User: The target is a NifZ family protein from Desulfovibrio sp. X2: MRFRENDTVRLTDAITARPSFGELDEVHLRRGQLGAVIDTLGDCGAYEVEFILQKPVFGTDGSLIDVGKFCVVTLKEHQIEPDYGSALGDESD

The starting nanobody, numbered sequentially along the chain: QVQLVESGGGLVRPGGSLRLSCAASGSIRYILSLGWYRQAPGKQRELVARIVGARYTNYADSVKGRFTISRDNAKNAVYLQMNSLKPEDTAVYYCNAVPYRRGSQEYWGQGTQVTVSS

Predicted structure:
Amino acid sequence: MRFRENDTVRLTDAITARPSFGELDEVHLRRGQLGAVIDTLGDCGAYEVEFILQKPVFGTDGSLIDVGKFCVVTLKEHQIEPDYGSALGDESD
Amino acid sequence: QVQLVESGGGLVRPGGSLRLSCAASGSIRYILSLGWYRQAPGKQRELVARIVGARYTNYADSVKGRFTISRDNAKNAVYLQMNSLKPEDTAVYYCNAVPYRRGSQEYWGQGTQVTVSS
């Protein structure tokens, strides 16, 4: 598998997807949106990728005020790319 | 349905280090929030460290820079690396897990004692 758990990835194109679990029936994710790989599905050549729809809110004392909103979406390798920024040796196609 | 068992506690001198582990009986990949709380005798349970999703970490001010939380979904484990320990860190430390699903039951471990004493 090209990506592993905890890798930061970005979407190669905008998608509308049904999350693998959670409360949302459908989510709209934009090109370049950052996510984190939380599982690899080697049987299907796919990944479970977590996206943040609403950031957690923490108090000044470190307490969690709002857990935020997260979703997990199953994506194929061609739907994601590494988030290197301006990495040396990277070839654009 | 997820059981959490803490380990790695013990007696340590001030300035020492300990690594707490929390073993889960099920997969933690579908757990939104994993955290460590502590309770000293006569005090209320307080947050120590939390990881929300894959990467959002949050620490109590009293432990920032000294403690590090991490999760390893492949090993079904959550860790708390505790460095530069102080007597005020003495407490029972509890592992906590909150699933992605709203309305799902939180899970708590039974605790592990950490004692920091000269």

Model: The structures and binding effects that follow may be plausible, but all are computed rather than measured.

User: What does the binder mutation Ser33→Glu do in CDR1?

Model: Predicted affinity is essentially unchanged. Ser33 has no stable target contact, and glutamate only grazes the target's Leu64 and Val67. Elsewhere, binder Arg102 gains a backbone hydrogen bond to target Glu23, while binder Tyr100 loses target Val72. The starting design remains the template.

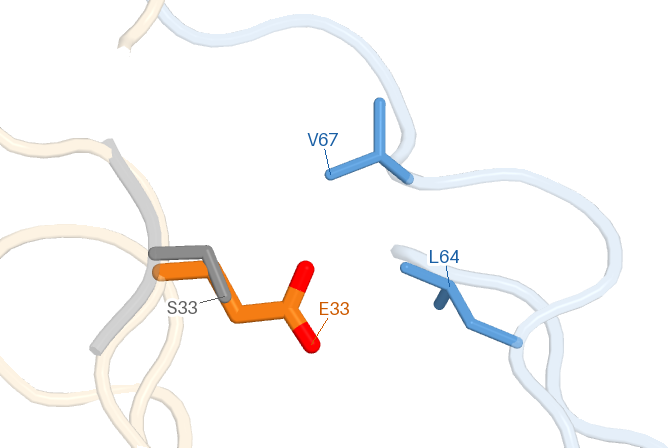
Ser33→Glu near target Leu64 and Val67, with the old side chain gray, the new one orange and target residues blue. These views use one predicted model apiece and draw its polar contacts as dashes; only those that persist from model to model count as bonds in the text.

User: What about Arg55→Asn with Arg102→His?

Model: The pair is predicted to bind more weakly. In the template, Arg55 hydrogen-bonds to target Thr8 and Arg102 rests against target Glu23. Both replacements are shorter and may not reach those partners, but the variant has no reliable modelled pose to check.

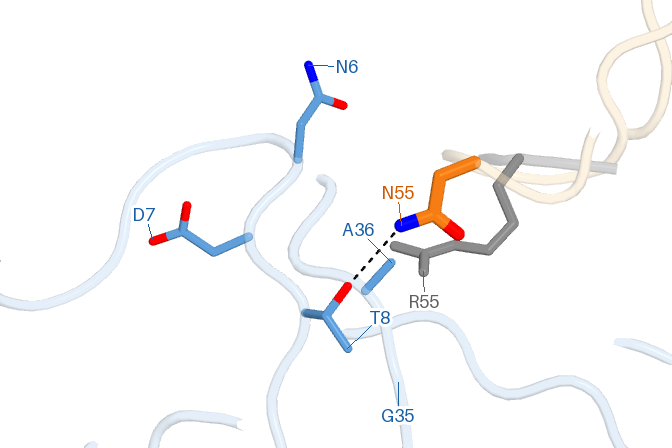
Arg55→Asn with target Asn6, Asp7, Thr8, Gly35 and Ala36.

User: And Arg29→Thr with Gly53→Arg?

Model: Predicted affinity falls. Threonine cannot reproduce Arg29's salt bridge with target Asp39, and arginine adds bulk where Gly53 just brushes target Glu50 and Phe70. Either could matter, and the variant's placement is uncertain.

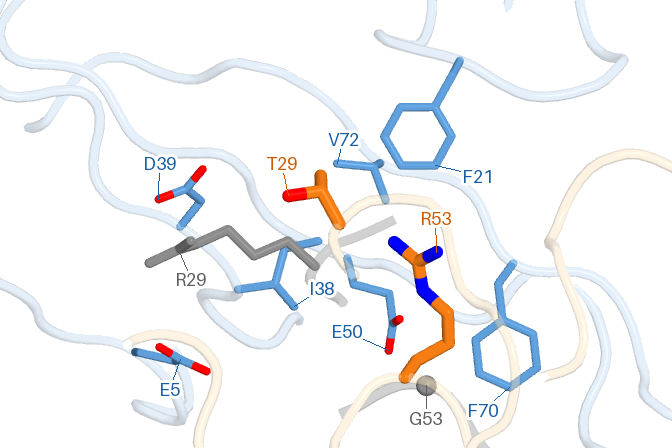
Arg29→Thr and Gly53→Arg laid onto the template's pose, near target Glu5, Asp39, Glu50 and Phe70.

User: The next step combines Ala54→Pro and Tyr100→Leu.

Model: It underperforms in silico and yields no dependable pose. Both original residues hydrogen-bond to target Glu50, Ala54 through its backbone, and Tyr100 also lies against target Phe21 and Val72. Proline lacks a backbone NH and leucine lacks a hydroxyl, so both bonds are probably lost.

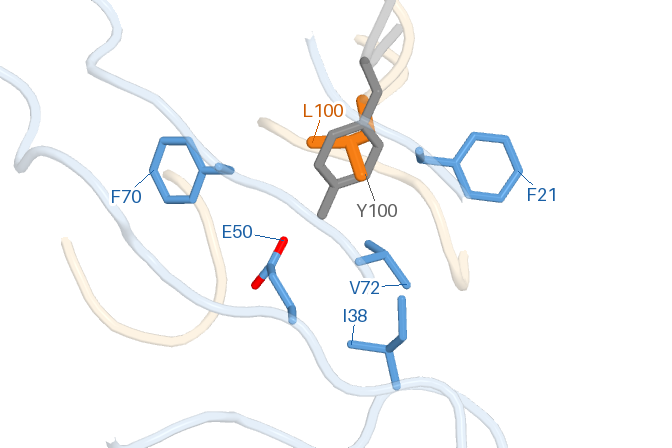
Tyr100→Leu among target Phe21, Ile38, Glu50, Phe70 and Val72.

User: How do Ala54→Lys and Arg55→Glu fare?

Model: They are predicted to weaken binding. No clear pose shows what becomes of the bonds from Ala54 to target Glu50 and from Arg55 to target Thr8. Lysine may be too long here, or glutamate may be unwelcome on this acidic target.

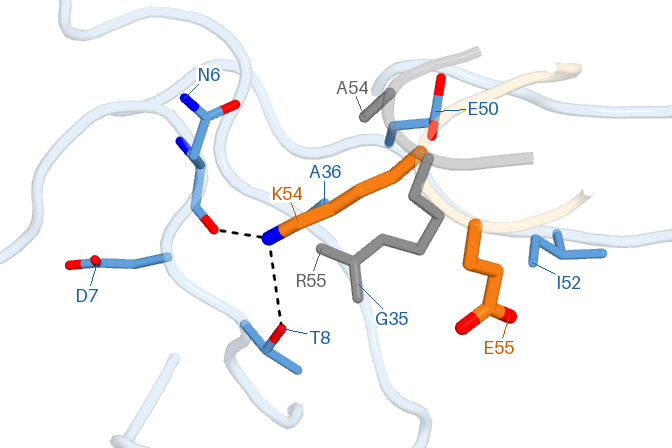
Ala54→Lys and Arg55→Glu near target Asn6, Thr8, Ala36 and Glu50.

User: What happens with Tyr56→Phe and Arg102→Ser?

Model: The variant scores level with the template, which stays. Tyr56 contacts the target's Ile52, Lys55, Pro56 and Phe58; phenylalanine keeps Ile52 and Pro56 and trades the others for Phe70, which binder Tyr100 also picks up. Ser102 hardly reaches target Glu23. Neither the hydroxyl at 56 nor arginine at 102 appears essential.

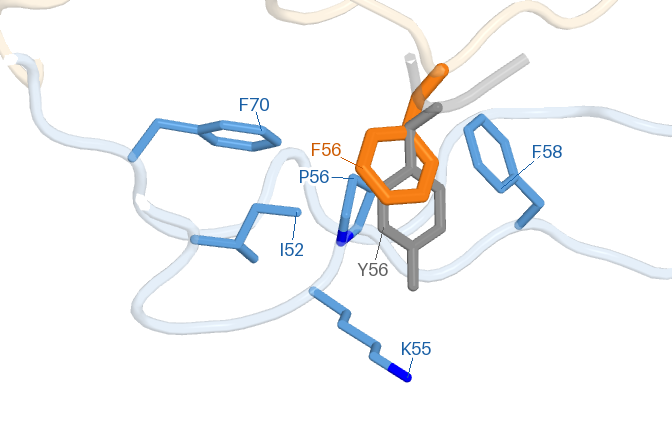
Tyr56→Phe beside target Ile52, Lys55, Pro56, Phe58 and Phe70.

User: And Leu32→Tyr with Arg102→Lys?

Model: This variant scores below the template. Leu32 nestles against target Val67 and Phe70, where a larger, more polar ring may fit poorly. Lysine keeps the positive charge that Arg102 holds near target Glu23, so I suspect position 32, though neither mutation is isolated and the pose is unresolved.

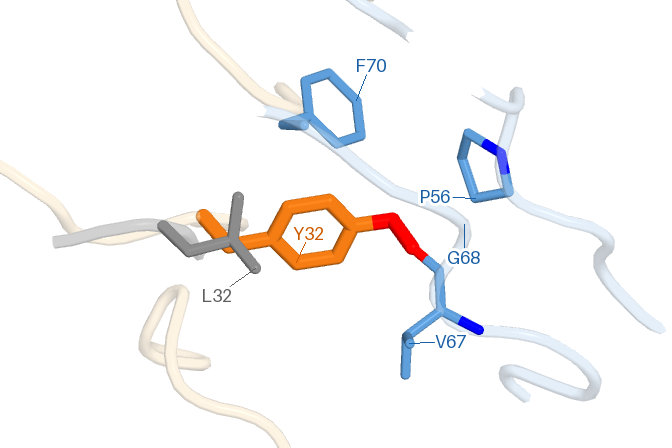
Leu32→Tyr near target Pro56, Val67, Gly68 and Phe70.

User: What does Val52→Ile do in CDR2?

Model: Predicted affinity rises. Valine touches target Pro56 and Phe70; isoleucine keeps both and adds Phe58, Leu64 and Val67. One extra carbon apparently fills this hydrophobic pocket more completely. This variant becomes the template.

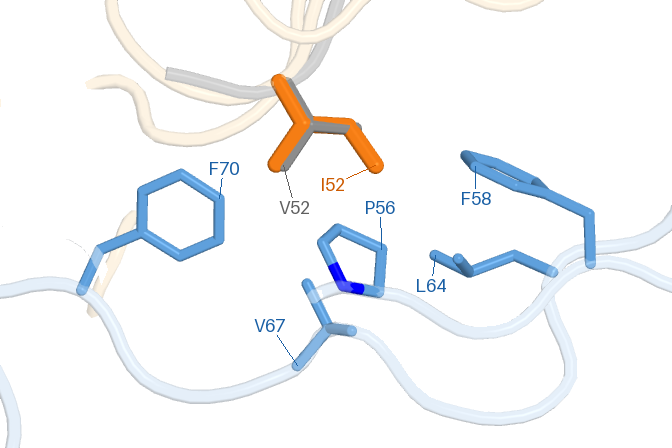
Val52→Ile among target Pro56, Phe58, Leu64, Val67 and Phe70.

User: What about Arg55→Asn on its own?

Model: It is predicted to bind more weakly. The hydrogen bond to target Thr8 disappears, and asparagine only skims target Ala36. Binder Asn73 also loses a bond to the backbone of target Ile38. Binder Arg29 takes up that backbone and forms a salt bridge with target Glu5, but this apparently cannot make up for the shorter side chain at 55.

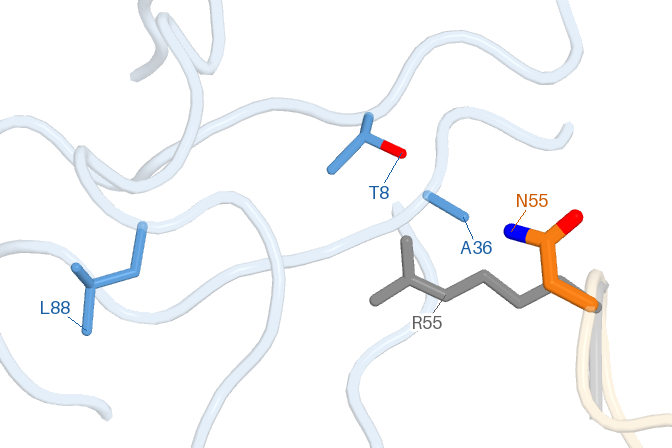
Arg55→Asn with target Thr8, Ala36 and Leu88.

User: The next step is Tyr30→Glu with Tyr100→Lys.

Model: Predicted affinity falls, and no convincing pose emerges. Both tyrosines lean on target Phe21, and Tyr100 also engages target Val72 and Glu50. Charged, flexible chains are probably poor substitutes for rings against these nonpolar residues, even if lysine could pair with Glu50.

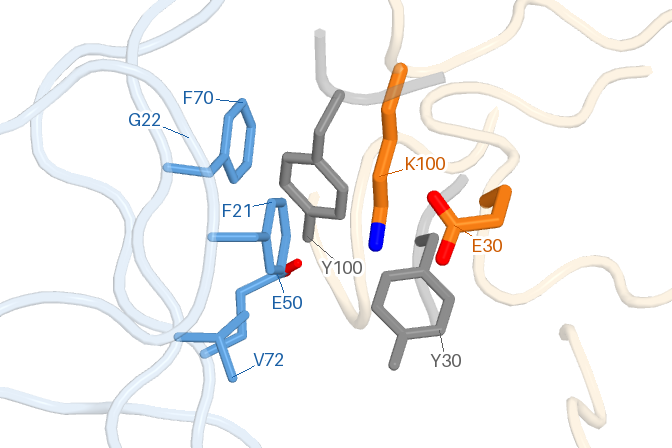
Tyr30→Glu and Tyr100→Lys near target Phe21, Gly22, Glu50, Phe70 and Val72.

User: And Ile52→Ala?

Model: It scores far below the template. The variant cannot be placed reliably, but a lone methyl group would presumably leave a cavity where isoleucine meets the target's Pro56, Phe58, Leu64, Val67 and Phe70. As a single mutation, it marks binder position 52 as a likely anchor.

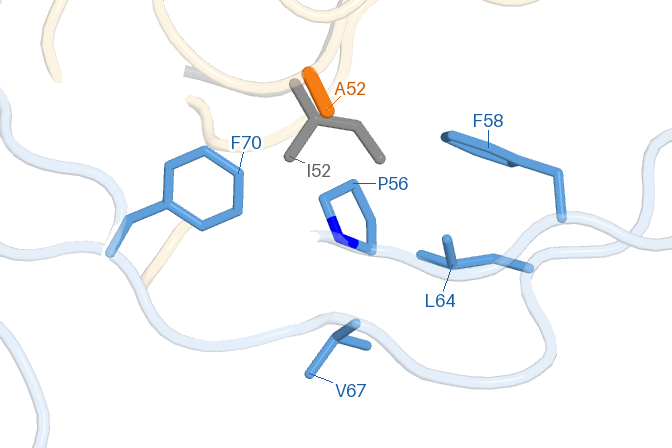
Ile52→Ala with target Pro56, Phe58, Leu64, Val67 and Phe70.

User: How about Leu32→Ser with Tyr56→Phe?

Model: The combination underperforms in silico, with no trustworthy pose. Tyr56 contacts target Lys55, Pro56, Phe58 and Ser92 in this template, but phenylalanine is tolerated in an earlier pairing. The likelier cost is serine, which is too small and polar to replace Leu32 against target Val67 and Phe70.

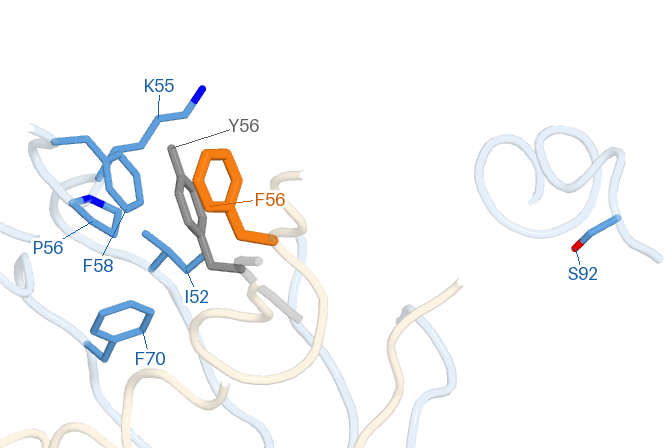
Tyr56→Phe near target Ile52, Lys55, Pro56, Phe58, Phe70 and Ser92.

User: What do Ile31→Met and Arg101→Glu do?

Model: They are predicted to strengthen binding, and both enter the template. Neither position makes a stable target contact before or after, so the contacts do not explain the gain. An effect on the shapes of CDR1 and CDR3 is possible, but speculative.

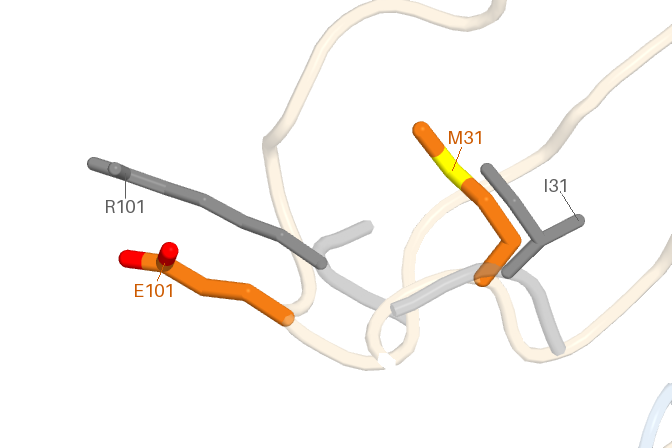
Ile31→Met and Arg101→Glu, with no target residue close enough to be drawn.

User: And Arg29→Ser with Tyr56→Arg?

Model: The variant is predicted to bind more weakly. Ser29 hydrogen-bonds to the backbone of target Ile38 but gives up the salt bridge with Asp39. Arg56 keeps target Pro56, loses Phe58 and gains Ile52 and Lys55, bringing two positive charges together. Both electrostatic changes could contribute, despite new contacts from binder Tyr30 to target Ile38 and Asp39.

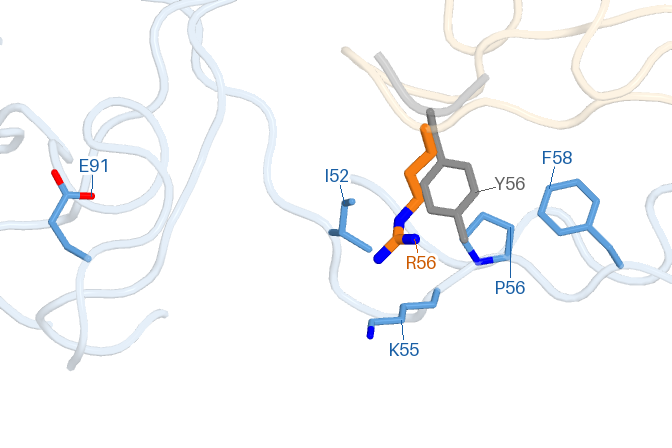
Tyr56→Arg beside target Ile52, Lys55, Pro56, Phe58 and Glu91.

User: What does Gly53→Thr do?

Model: Predicted affinity falls. Threonine actually makes more contact than glycine, pressing against target Glu50 and Phe70 and hydrogen-bonding to Glu50. Binder Arg29 and Tyr30 gain contacts too. However, binder Ile52 loses target Pro56, and binder Arg55 loses its bonds to target Thr8 and the Asn6 backbone. A side chain at 53 seems to push its CDR2 neighbours out of place.

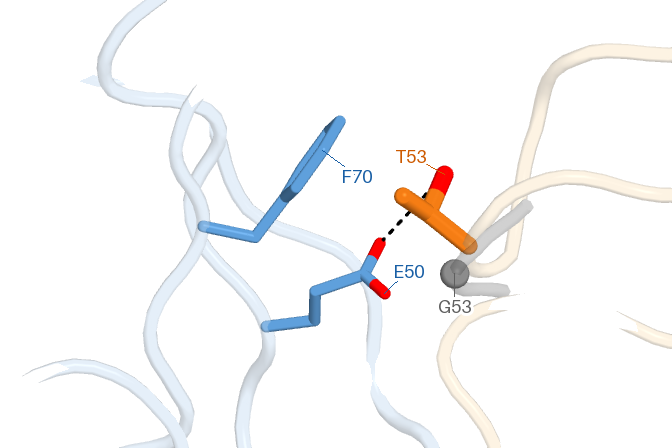
Gly53→Thr beside target Glu50 and Phe70.

User: The next step pairs Ser33→Glu with Ala54→Val.

Model: Predicted affinity rises sharply, making this the template. Val54 keeps the backbone hydrogen bond to target Glu50 and adds packing against Asn6, Ala36 and Glu50. Glu33 settles against target Val67, which serine does not reach. Binder Arg29 gains target Glu5 and Ile38, while binder Arg55 and Tyr56 shed some contacts.

A compact branched side chain plausibly fills spare room at 54. Glu33 alone is neutral in the starting design, which points toward valine, but valine is never tested alone and the two may cooperate.

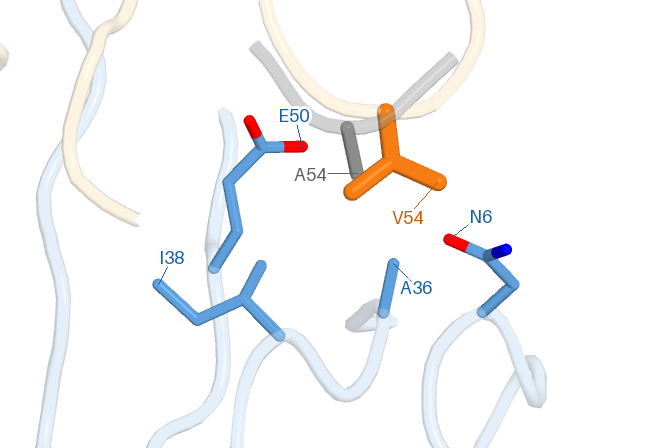
Ala54→Val with target Asn6, Ala36, Ile38 and Glu50.

User: What about Gly53→Asn with Tyr56→Met?

Model: This pair is predicted to bind much more weakly. Asn53 hydrogen-bonds to target Glu50 and touches target Ile52, but binder Ile52 again loses target Pro56, as with threonine at 53. Met56 retains only Pro56 of tyrosine's target partners, dropping Ile52 and Phe70, and binder Glu33 leaves target Val67. Crowding at 53 and loss of the ring at 56 may both be responsible.

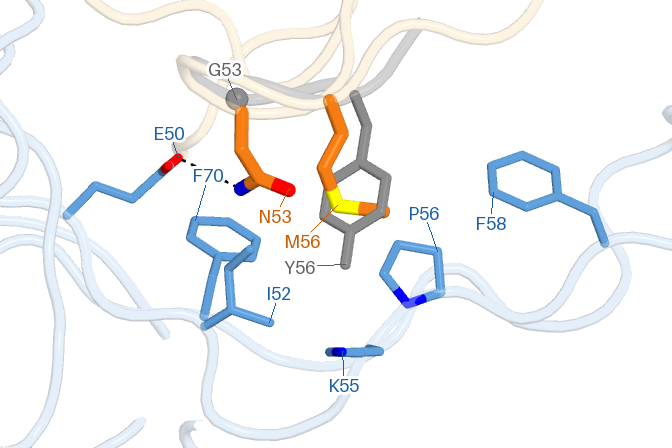
Gly53→Asn and Tyr56→Met near target Glu50, Ile52, Pro56 and Phe70.

User: And Ile52→Tyr with Glu101→Trp?

Model: It scores below the template. Tyr52 keeps target Pro56 and Phe58 and reaches target Ile52, but loses Leu64, Val67 and Phe70. Trp101 rests on target Phe21, which glutamate only brushes. The tyrosine ring probably fits the pocket poorly, though tryptophan's share in the result is unknown.

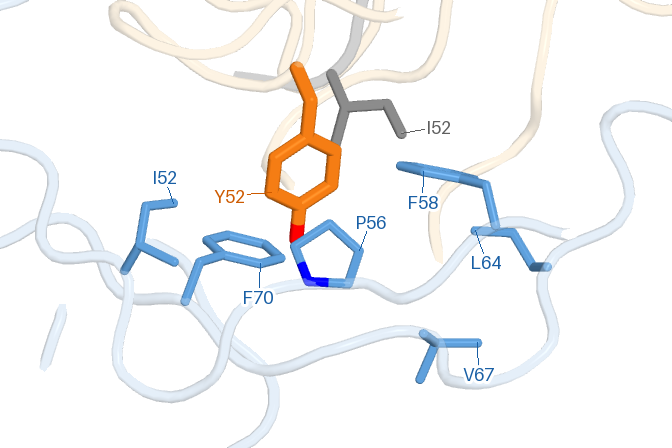
Ile52→Tyr among target Ile52, Pro56, Phe58, Leu64, Val67 and Phe70.

User: Which design comes out best, and what does this target want?

Model: The best carries Ile31→Met, Ser33→Glu, Val52→Ile, Ala54→Val and Arg101→Glu. It far outperforms the start in silico, although its modelled interface is only moderately certain.

Its sequence is: QVQLVESGGGLVRPGGSLRLSCAASGSIRYMLELGWYRQAPGKQRELVARIIGVRYTNYADSVKGRFTISRDNAKNAVYLQMNSLKPEDTAVYYCNAVPYERGSQEYWGQGTQVTVSS

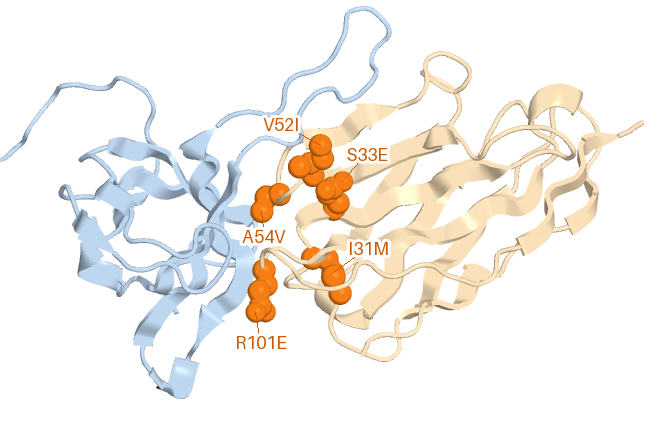
The whole final complex, with the target pale blue, the binder pale orange and side chains that differ from the start as orange spheres.

The predictions favor a medium-sized, branched hydrophobic residue at binder position 52, with isoleucine best filling the pocket of target Pro56, Phe58, Leu64, Val67 and Phe70. Next to it, they favor glycine at 53 and the long arginine at 55.

Paired mutations give more tentative support to valine at 54, with its backbone bond to target Glu50, and to leucine at 32 and an aromatic ring at 56 beside that pocket. The same holds for arginine at 29, facing target Glu5 and Asp39, tyrosine at 30 against target Phe21, and tyrosine at 100 against target Glu50, Phe70 and Val72. Position 102 appears more forgiving.

The predictions argue against a tiny residue at 52, and probably a bulky one, against proline or lysine at 54, and against positive charge near target Lys55. They also discourage a side chain at 53, where a new hydrogen bond seems to come at the expense of neighbouring contacts.